Mutating a minibinder against a phage DUF6945 protein

The target is a DUF6945 domain-containing protein from an unclassified member of the Caudoviricetes, the tailed phages. Its binding site is largely helical, bordered by strands and loops, and mixes hydrophobic side chains with polar and charged ones.

Target sequence: MLLCTAFKSLTTGEVIKFDGVLLKIYLYMLGRYNFYQTHNADYIETFDRICTAATGMDYRGNGTNRGRIKTLRGLGLIDVETDLNGKILVGGVKVVNTVDDILTEWQPVNEQLDYYDSKEGREERKKQKLLRGKQS

Starting binder, 92 residues: MSRLSELIVRVANQEGTLHYLRQGVSRGEVDEIAREYEREFRDLKRDIRDLIRELRGNRDLRRILRNLLRHAEEIARDFRREVRRVRRRRRR

In silico complex, binder last:
């Protein structure tokens, strides 16, 4: 049973992996964002704290957390403003869409993504390009 | 609007409730918060499972919903741990 899903852009074909850890981070942010909205306050939290709190593991200094935030922004689920040092600005975090809202642009995939990104899938696409130039 | 969006927000709201509890709620609040949390968690699990069954033939969305259910269960475990910690403080 696979825990990982990806989204393929209906417009460009770009594929962005969306795993259970990304969903966990998104749920954490959405819950915090909604809590502070209800209390007429700004949601303020650093990238590292968000990821540590959501996953229970400290991944500081490896770039994985930044990649996760960039992925959530790339899907249009969140928007984040930072200062010059990368700290999230006061009121700079927005949860802009749910997963359902992005389905108009992004198609969830998993088996096709695994093959698409595999060595075998890459080789097959290359082979198909060569065959298109030949008459049988 | 959609049932998927509603369920995502409801799970996220349980994360928000855990956050509220961690900010140091009063002794009088903790039992009411716990009762309300557990009632919603029961309903949420049922509603997620119902949607999974209704989405026969859509394996990708079912997978997202199974991950959502798993995360809701993880949040609930953390919530229960936090309630126990607050209750232990009250006995001292």
């Amino acid at each position: 049973m696979l825990l990982c899903t990806a989204f393929k852009s209906l417009t460009t074909g770009e594929v962005i992996k969306f795993d259970g850890v990304l969903l966990k981070i998104y749920l954490y942010m959405l819950g915090r964002y909604n809590f502070y909205q209800t209390h007429n306050a700004d949601y303020i939290e650093t990238f590292d704290r968000i990821c540590t709190a959501a996953t229970g593991m400290d991944y500081r200094g490896n770039g994985t957390n930044r990649g996760r935030i960039k992925t959530l922004r790339g899907l249009g689920l969140i928007d984040v403003e930072t200062d010059l040092n990368g700290k999230i600005l006061v009121g700079g975090v927005k949860v802009v869409n749910t997963v359902d809202d992005i389905l108009t642009e992004w198609q969830p995939v998993n088996e096709q993504l695994d093959y698409y990104d595999s060595k075998e899938g890459r080789e097959e696409r290359k082979k198909q390009k060569l065959l298109r130039g030949k008459q049988s | 609007m959609s049932r998927l969006s509603e369920l995502i927000v409801r799970v996220a709201n349980q994360e928000g409730t855990l956050h509220y509890l961690r900010q140091g709620v009063s002794r009088g609040e903790v039992d009411e918060i716990a009762r309300e949390y557990e009632r919603e968690f029961r309903d949420l699990k049922r509603d997620i499972r119902d949607l999974i069954r209704e989405l026969r033939g859509n394996r990708d969305l079912r997978r997202i919903l199974r991950n959502l259910l798993r995360h809701a269960e993880e949040i609930a475990r953390d919530f229960r741990r936090e309630v126990r910690r607050v209750r232990r403080r009250r006995r001292r």

The binder meets this site mainly through its first and third helices. All structures and binding effects here are computed predictions, not laboratory measurements. Each variant is made from, and compared with, the best design so far, called the incumbent. Mutations are always in the binder.

1. Problem: Do Val9 to Trp and His71 to Arg strengthen binding to the target? Solution: No, predicted binding gets much weaker. His71, in the third helix, rests against target Leu23, Lys24 and Leu27 and hydrogen bonds to the backbone of Gly20. Val9, in the first helix, only grazes the target. The variant cannot be placed reliably, so its contacts are unknown. A charged arginine may suit the leucine patch poorly, or tryptophan may be too bulky.

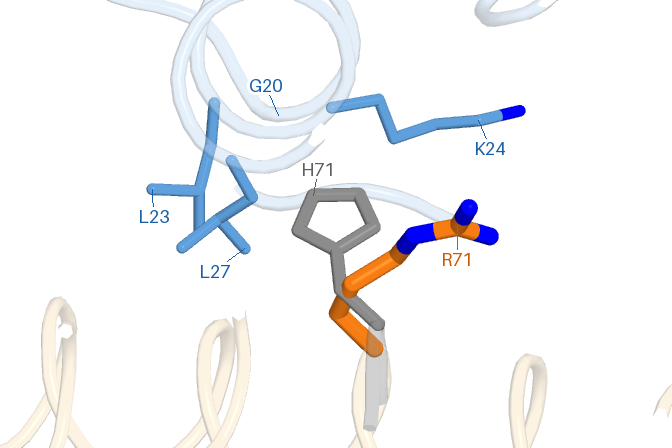
His71 to Arg beside target Gly20, Leu23, Lys24 and Leu27, with the old side chain gray, the new one orange and target residues blue. Each close-up shows one of several predicted models, with close polar atoms joined by dashes; a bond that most other predictions lack is treated as absent in the text.

2. Problem: How would His19 to Phe, Asn67 to Ser and His71 to Phe change engagement with the target? Solution: They strengthen predicted engagement, and all three carry forward. In the first helix, Phe19 gives up histidine's hydrogen bonds to target Arg32 and Tyr36 but still lies against both, and against Phe35. Phe71 also loses its hydrogen bond while covering target Gly20, Leu23, Lys24 and Leu27. Nearby, Ser67 drops asparagine's bond to the target Leu3 backbone. Burying nonpolar rings plausibly outweighs these losses, though no mutation is tested alone.

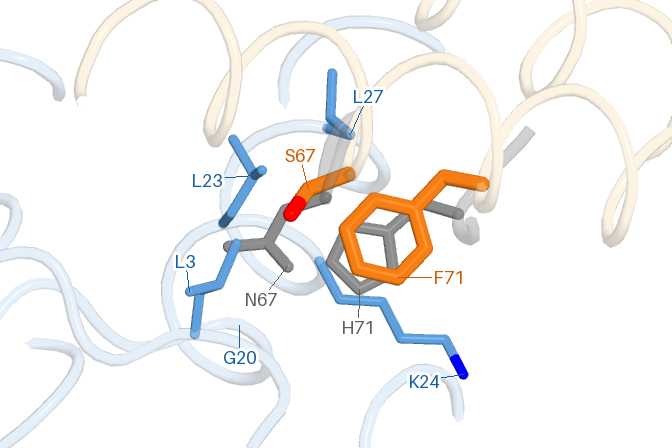
His71 to Phe and Asn67 to Ser, with target Leu3, Gly20, Leu23, Lys24 and Leu27.

3. Problem: If built, would a variant with Ser2 to His, Arg63 to Gln and Leu68 to Phe beat the incumbent? Solution: Probably not; it is predicted to fall far short. Ser2, in the opening loop, hydrogen bonds to target Asp100 through both backbone and side chain. In the third helix, Arg63 leans on target Leu3, and Leu68 on target Leu27. No dependable complex emerges, and disturbing any of these separate footholds could be responsible.

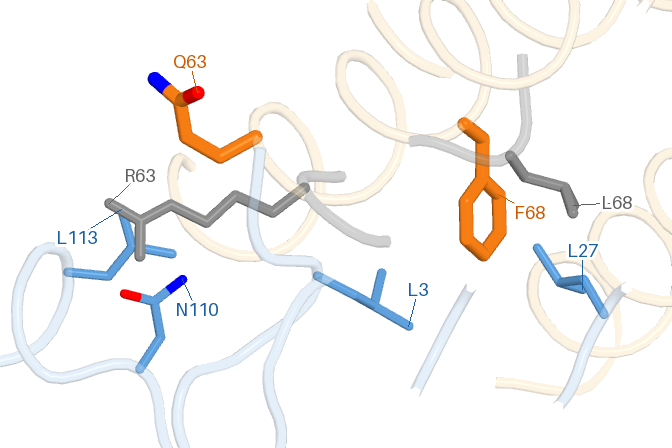
Arg63 to Gln and Leu68 to Phe, with target Leu3, Leu27, Asn110 and Leu113.

4. Problem: Would Ile8 to Arg, Tyr20 to Asp and Phe71 to Val leave the design binding any differently? Solution: Yes, far more weakly in the prediction, with no settled binding position. Along the first helix, Ile8 normally fits against target Tyr26 and Val99, and Tyr20 against target Phe35. Charges at these hydrophobic contacts are probably costly to bury, while valine is unlikely to span the patch that Phe71 covers.

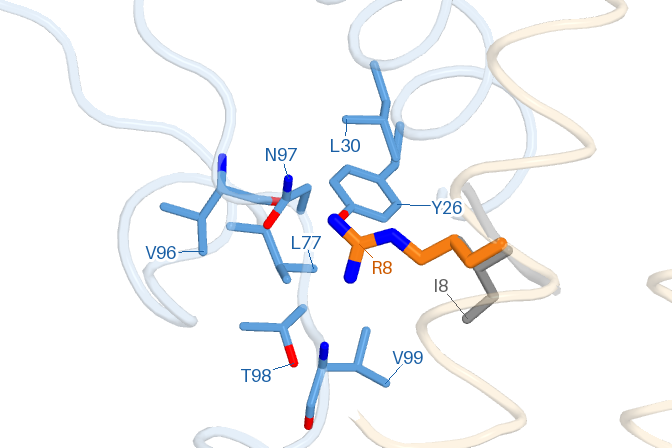
Ile8 to Arg, laid onto the earlier design's pose, near target Tyr26, Leu30 and Val99.

5. Problem: Do Leu4 to Phe, Arg59 to Pro and Asp60 to Ala strengthen binding? Solution: Yes, predicted binding improves, making this the incumbent. In the first helix, Leu4 only brushes target Leu103, whereas Phe4 settles onto target Val99. In the third, Pro59 lightly touches target Asn110, where arginine has no lasting contact. Ala60 keeps aspartate's contacts with target Pro108 and Asn110 and adds Val109, although binder Arg63 leaves target Leu3. Better nonpolar packing in either region could explain the gain.

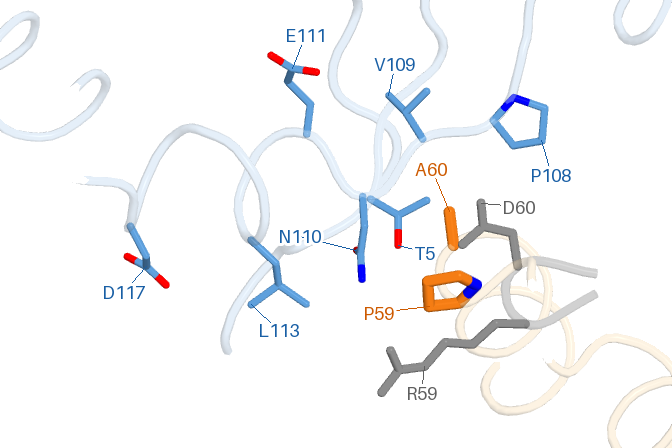
Asp60 to Ala and Arg59 to Pro, with target Pro108, Val109 and Asn110.

6. Problem: How would Phe4 to His and Gln23 to Thr change engagement? Solution: They sharply weaken modelled engagement, leaving the binder's placement uncertain. In the incumbent, Phe4 sits on target Val99, while Gln23, far along the same helix, just skims target Phe35. The more polar histidine ring seems the likelier culprit, since a valine side chain offers it no hydrogen bonding partner, but threonine may also unsettle the helix.

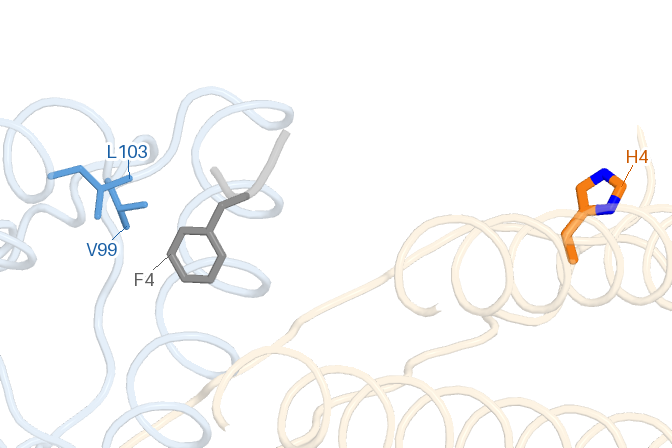
Phe4 to His, laid onto the earlier design's pose, beside target Val99 and Leu103.

7. Problem: Assuming it were built, would the Ile64 to Lys and Leu68 to Phe variant outdo the incumbent? Solution: Probably not; its computed binding is much poorer. These third-helix neighbors normally face the target, Ile64 touching its Thr5 and Leu68 its Leu27. With no credible bound arrangement to inspect, the reasons are tentative: lysine may bury a charge, and phenylalanine may crowd a space that suits leucine.

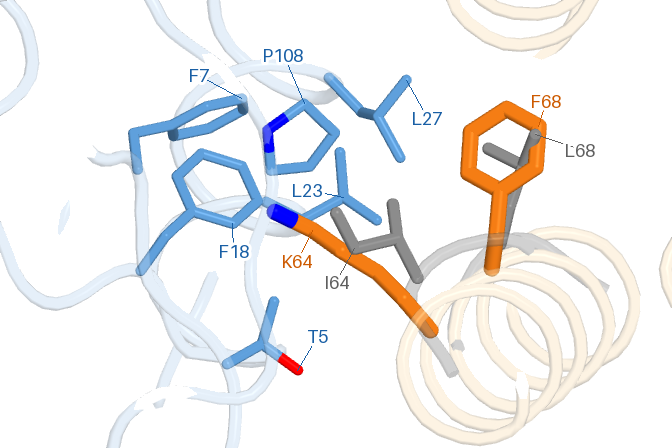
Ile64 to Lys and Leu68 to Phe, laid onto the earlier design's pose, with target Thr5, Phe7, Phe18 and Leu27.

8. Problem: Would the design bind any differently with Glu15 to Arg, Gly16 to Arg and Pro59 to Tyr? Solution: Yes, it is expected to bind far more weakly. In the incumbent's first helix, Glu15 lies against target Tyr28 and forms a salt bridge with target Arg32. Gly16 just reaches target Gly31 and Phe35, and Pro59 target Asn110. The variant's position is unresolved, but Arg15 could turn attraction into repulsion, and Arg16 may lack room.

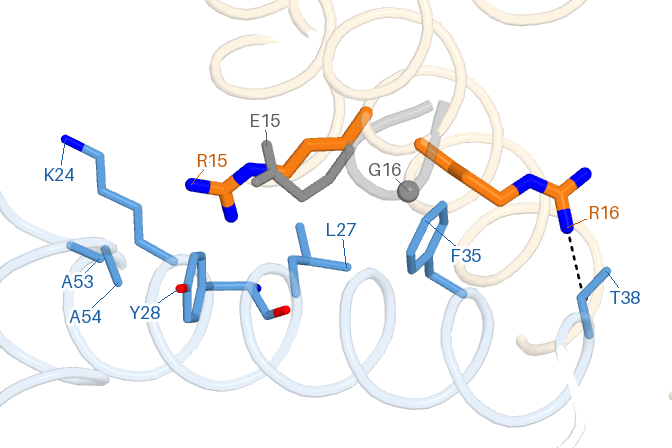
Glu15 to Arg and Gly16 to Arg, with target Lys24, Leu27, Tyr28 and Phe35.

9. Problem: Do Phe4 to Ile, Val9 to Tyr and Gly16 to Ser strengthen binding? Solution: No, predicted binding drops steeply. Ser16 gains a hydrogen bond to the target Gly31 backbone, but Ile4 loses the contact with target Val99, and Tyr9 stays as marginal as valine. Binder Ser5 also loses its bond to the target Val99 backbone, and binder Ile8 leaves target Tyr26. The new bond apparently cannot compensate for loosening the start of the first helix.

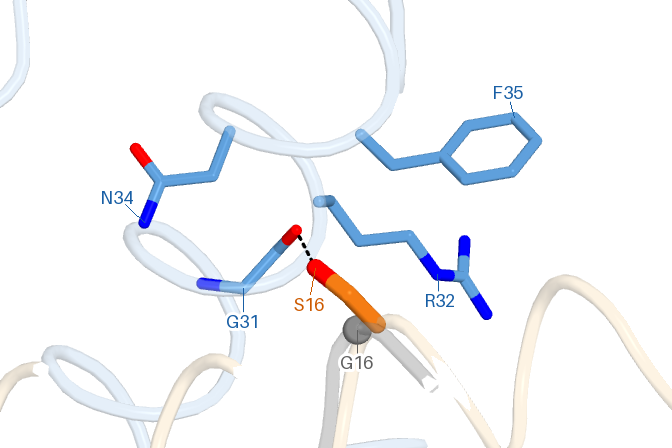
Gly16 to Ser, with target Gly31, Arg32, Asn34 and Phe35.

10. Problem: How would Ser2 to Asp, Ile8 to Leu and Glu15 to Ile change engagement? Solution: They greatly weaken predicted engagement, and no trustworthy complex results. Asp2 puts a negative charge where serine bonds to the negative target Asp100, and Ile15 cannot keep glutamate's salt bridge with target Arg32. Leucine might also fit target Tyr26 differently from Ile8, but this mild swap cannot be judged in such company.

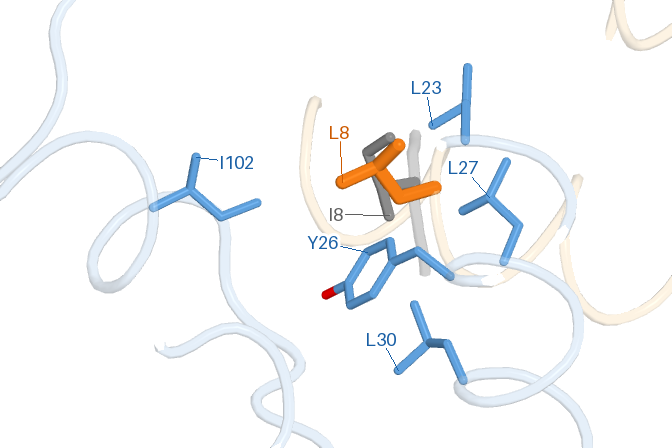
Ile8 to Leu, with target Leu23, Tyr26, Leu27 and Leu30.

11. Problem: Would a variant built with Ser5 to Val, Leu68 to Phe and Glu74 to Gln beat the incumbent? Solution: Probably not; the prediction puts it far behind. Ser5, early in the first helix, hydrogen bonds to target Thr98 and the Val99 backbone. Glu74, in the third, pairs with the charge of target Lys24. The new contacts are undetermined, but valine lacks the hydroxyl and glutamine the charge, while Phe68 may again fit poorly against target Leu27.

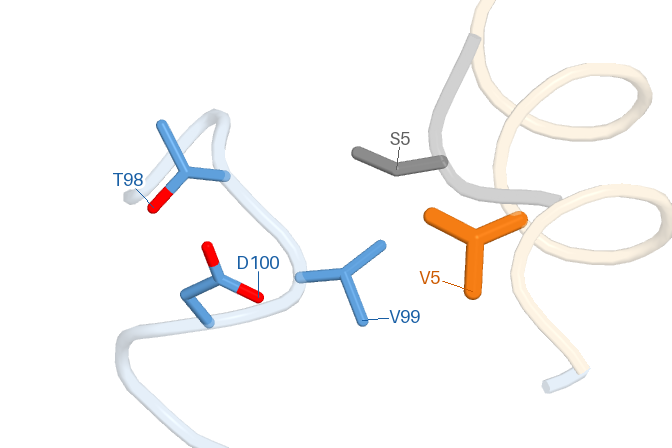
Ser5 to Val, with target Thr98, Val99 and Asp100.

12. Problem: Would Arg63 to Asn and Leu68 to Tyr make any difference to binding? Solution: Yes, modelled binding is much weaker. Asn63 exchanges arginine's contact with target Cys4 for faint ones with Leu3 and Asn110. Tyr68 leaves target Leu27 and scarcely reaches Val99. Elsewhere, binder Ser2 and Ser5 lose hydrogen bonds, and binder Val11 parts from target Leu27. Such distant losses suggest that the whole binder shifts, perhaps wedged out by tyrosine.

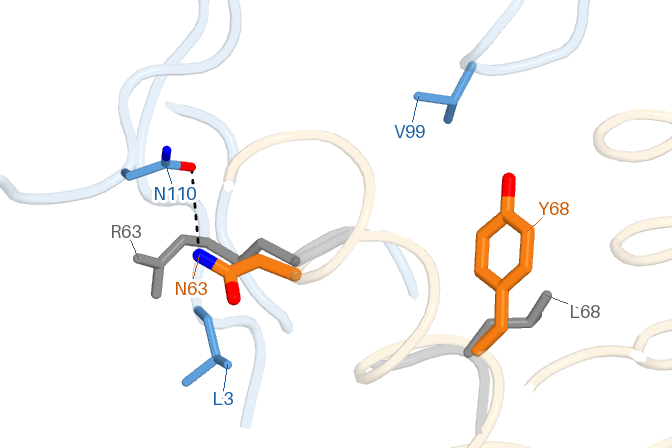
Arg63 to Asn and Leu68 to Tyr, with the old binder laid onto the new pose, near target Leu3, Val99 and Asn110.

13. Problem: Do Arg22 to Met and Val83 to Ala strengthen binding? Solution: Yes, predicted binding strengthens, and both join the incumbent. Arg22, in the first helix, sits close to the equally positive target Arg32. Methionine makes no lasting contact there, so relief of repulsion is a reasonable inference. Position 83, in the third helix, has no persistent target contact before or after, though an indirect effect is possible. Meanwhile, binder Arg63 gains a hydrogen bond to target Thr5, and binder Ala60 slips off target Asn110.

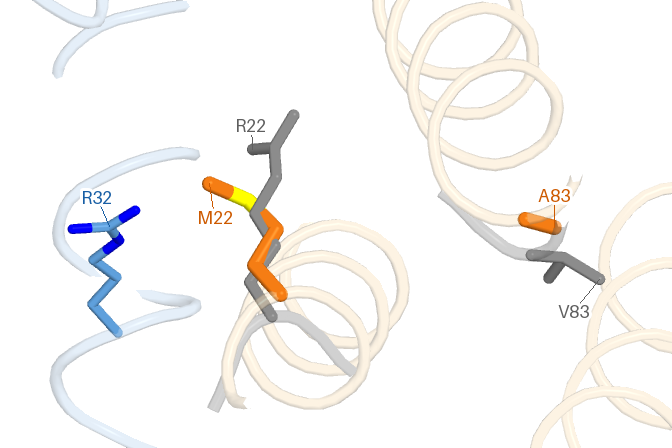
Arg22 to Met and Val83 to Ala, with target Arg32.

14. Problem: How would Ser5 to Glu and Ala12 to Asp change engagement? Solution: They weaken computed engagement severely. In the incumbent, Ser5 hydrogen bonds with target Thr98, Val99 and Asp100, while Ala12, two turns along, tucks against target Leu30. The variant finds no convincing placement. Glutamate probably crowds serine's niche and repels target Asp100, and aspartate would press a charge against a hydrophobic side chain.

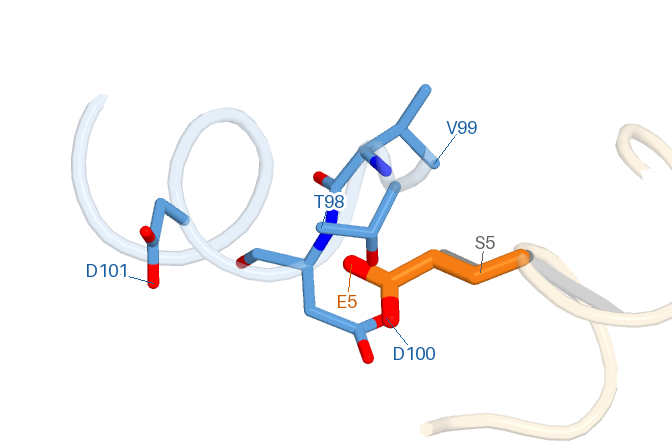
Ser5 to Glu, laid onto the earlier design's pose, with target Thr98, Val99, Asp100 and Asp101.

15. Problem: If built, would the Phe4 to His and Arg63 to Val variant surpass the incumbent? Solution: Probably not; it is predicted to trail badly. His4 keeps phenylalanine's contact with target Leu103 but not Val99. Arg63 hydrogen bonds to target Thr5, Asn110 and the Leu3 backbone, whereas the short, nonpolar valine merely grazes Asn110. Binder Ser5 also loses its bond to target Thr98, and binder Ile8 its contact with target Tyr26. Either mutation could drive the decline.

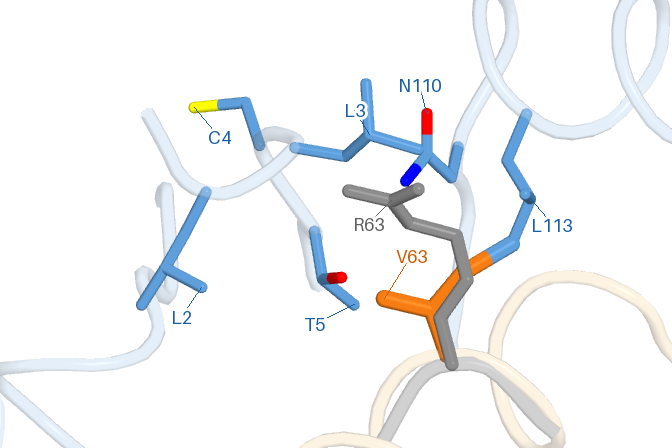
Arg63 to Val, with target Leu3, Cys4, Thr5 and Asn110.

16. Problem: Would Ser2 to His, Tyr20 to Val and Arg63 to Leu leave the design binding differently? Solution: Yes, far more weakly by prediction. Val20 still meets target Phe35, and both Leu63 and binder Pro59 pick up target Leu113. However, arginine's hydrogen bonds vanish, His2 hardly reaches target Asp100, and binder Ser5 loses its bonds to target Thr98 and Val99. The added hydrophobic contact seems a poor trade for these polar anchors.

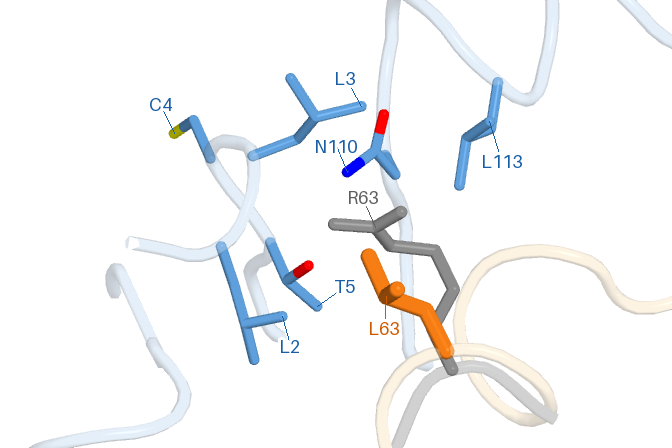
Arg63 to Leu, with target Leu3, Thr5, Asn110 and Leu113.

17. Problem: Do Tyr20 to Arg, Phe71 to Tyr and Arg85 to Glu strengthen binding? Solution: No, predicted binding gets weaker. Arg20 maintains contact with target Phe35, and third-helix position 85 remains outside the interface. Tyr71 holds target Lys24 and Leu27 but loses Gly20 and Leu23, perhaps because its hydroxyl is awkward to bury. Binder Ser5 gains packing against target Asp100 but loses its bond to Thr98, while binder Ile8 leaves target Tyr26 and binder Arg63 stops bonding to target Thr5. The cause is not isolated.

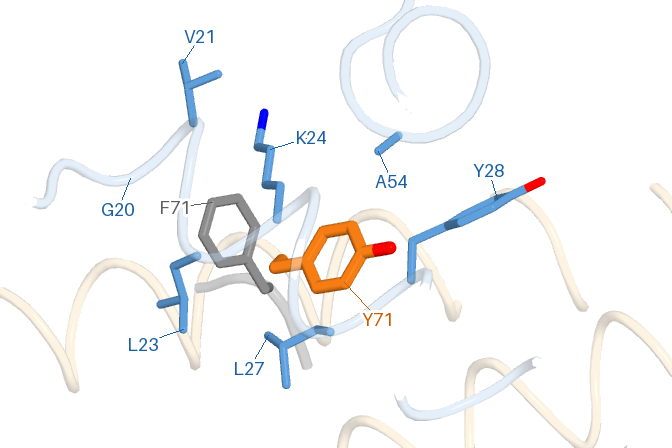
Phe71 to Tyr, with target Gly20, Leu23, Lys24 and Leu27.

The best design overall is variant 13, predicted to bind far better than the start and with a confidently modelled interface. It carries Leu4 to Phe, His19 to Phe, Arg22 to Met, Arg59 to Pro, Asp60 to Ala, Asn67 to Ser, His71 to Phe and Val83 to Ala.

Final sequence: MSRFSELIVRVANQEGTLFYLMQGVSRGEVDEIAREYEREFRDLKRDIRDLIRELRGNPALRRILRSLLRFAEEIARDFRREARRVRRRRRR

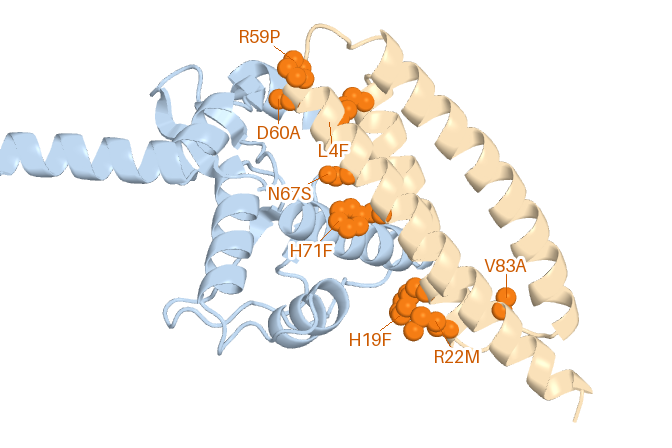
The final complex, with the target pale blue, the binder pale orange and side chains that differ from the start as orange spheres.

What does this target want from a binder? Because the mutations come in groups, each position's preference is an inference. The predictions favor phenylalanine at binder position 4 against target Val99 and Leu103, at 19 against target Arg32, Phe35 and Tyr36, and at 71 against target Gly20, Leu23, Lys24 and Leu27. Binder Ile8, Val11, Ala12, Ala60, Ile64 and Leu68 supply compact nonpolar packing, while Glu15 and Tyr20 rest on target Tyr28 and Phe35, respectively.

Around that core, the predictions favor specific polar partners: small hydroxyls at binder Ser2 and Ser5 for the target's Thr98 to Asp100 stretch, a long hydrogen bond donor at Arg63 for target Leu3, Thr5 and Asn110, and an acid at Glu74 for target Lys24. They disfavor variants that put positive charge near target Arg32, negative charge near target Asp100, charged residues at binder positions 8, 12 or 64, or an aromatic ring in place of binder Leu68.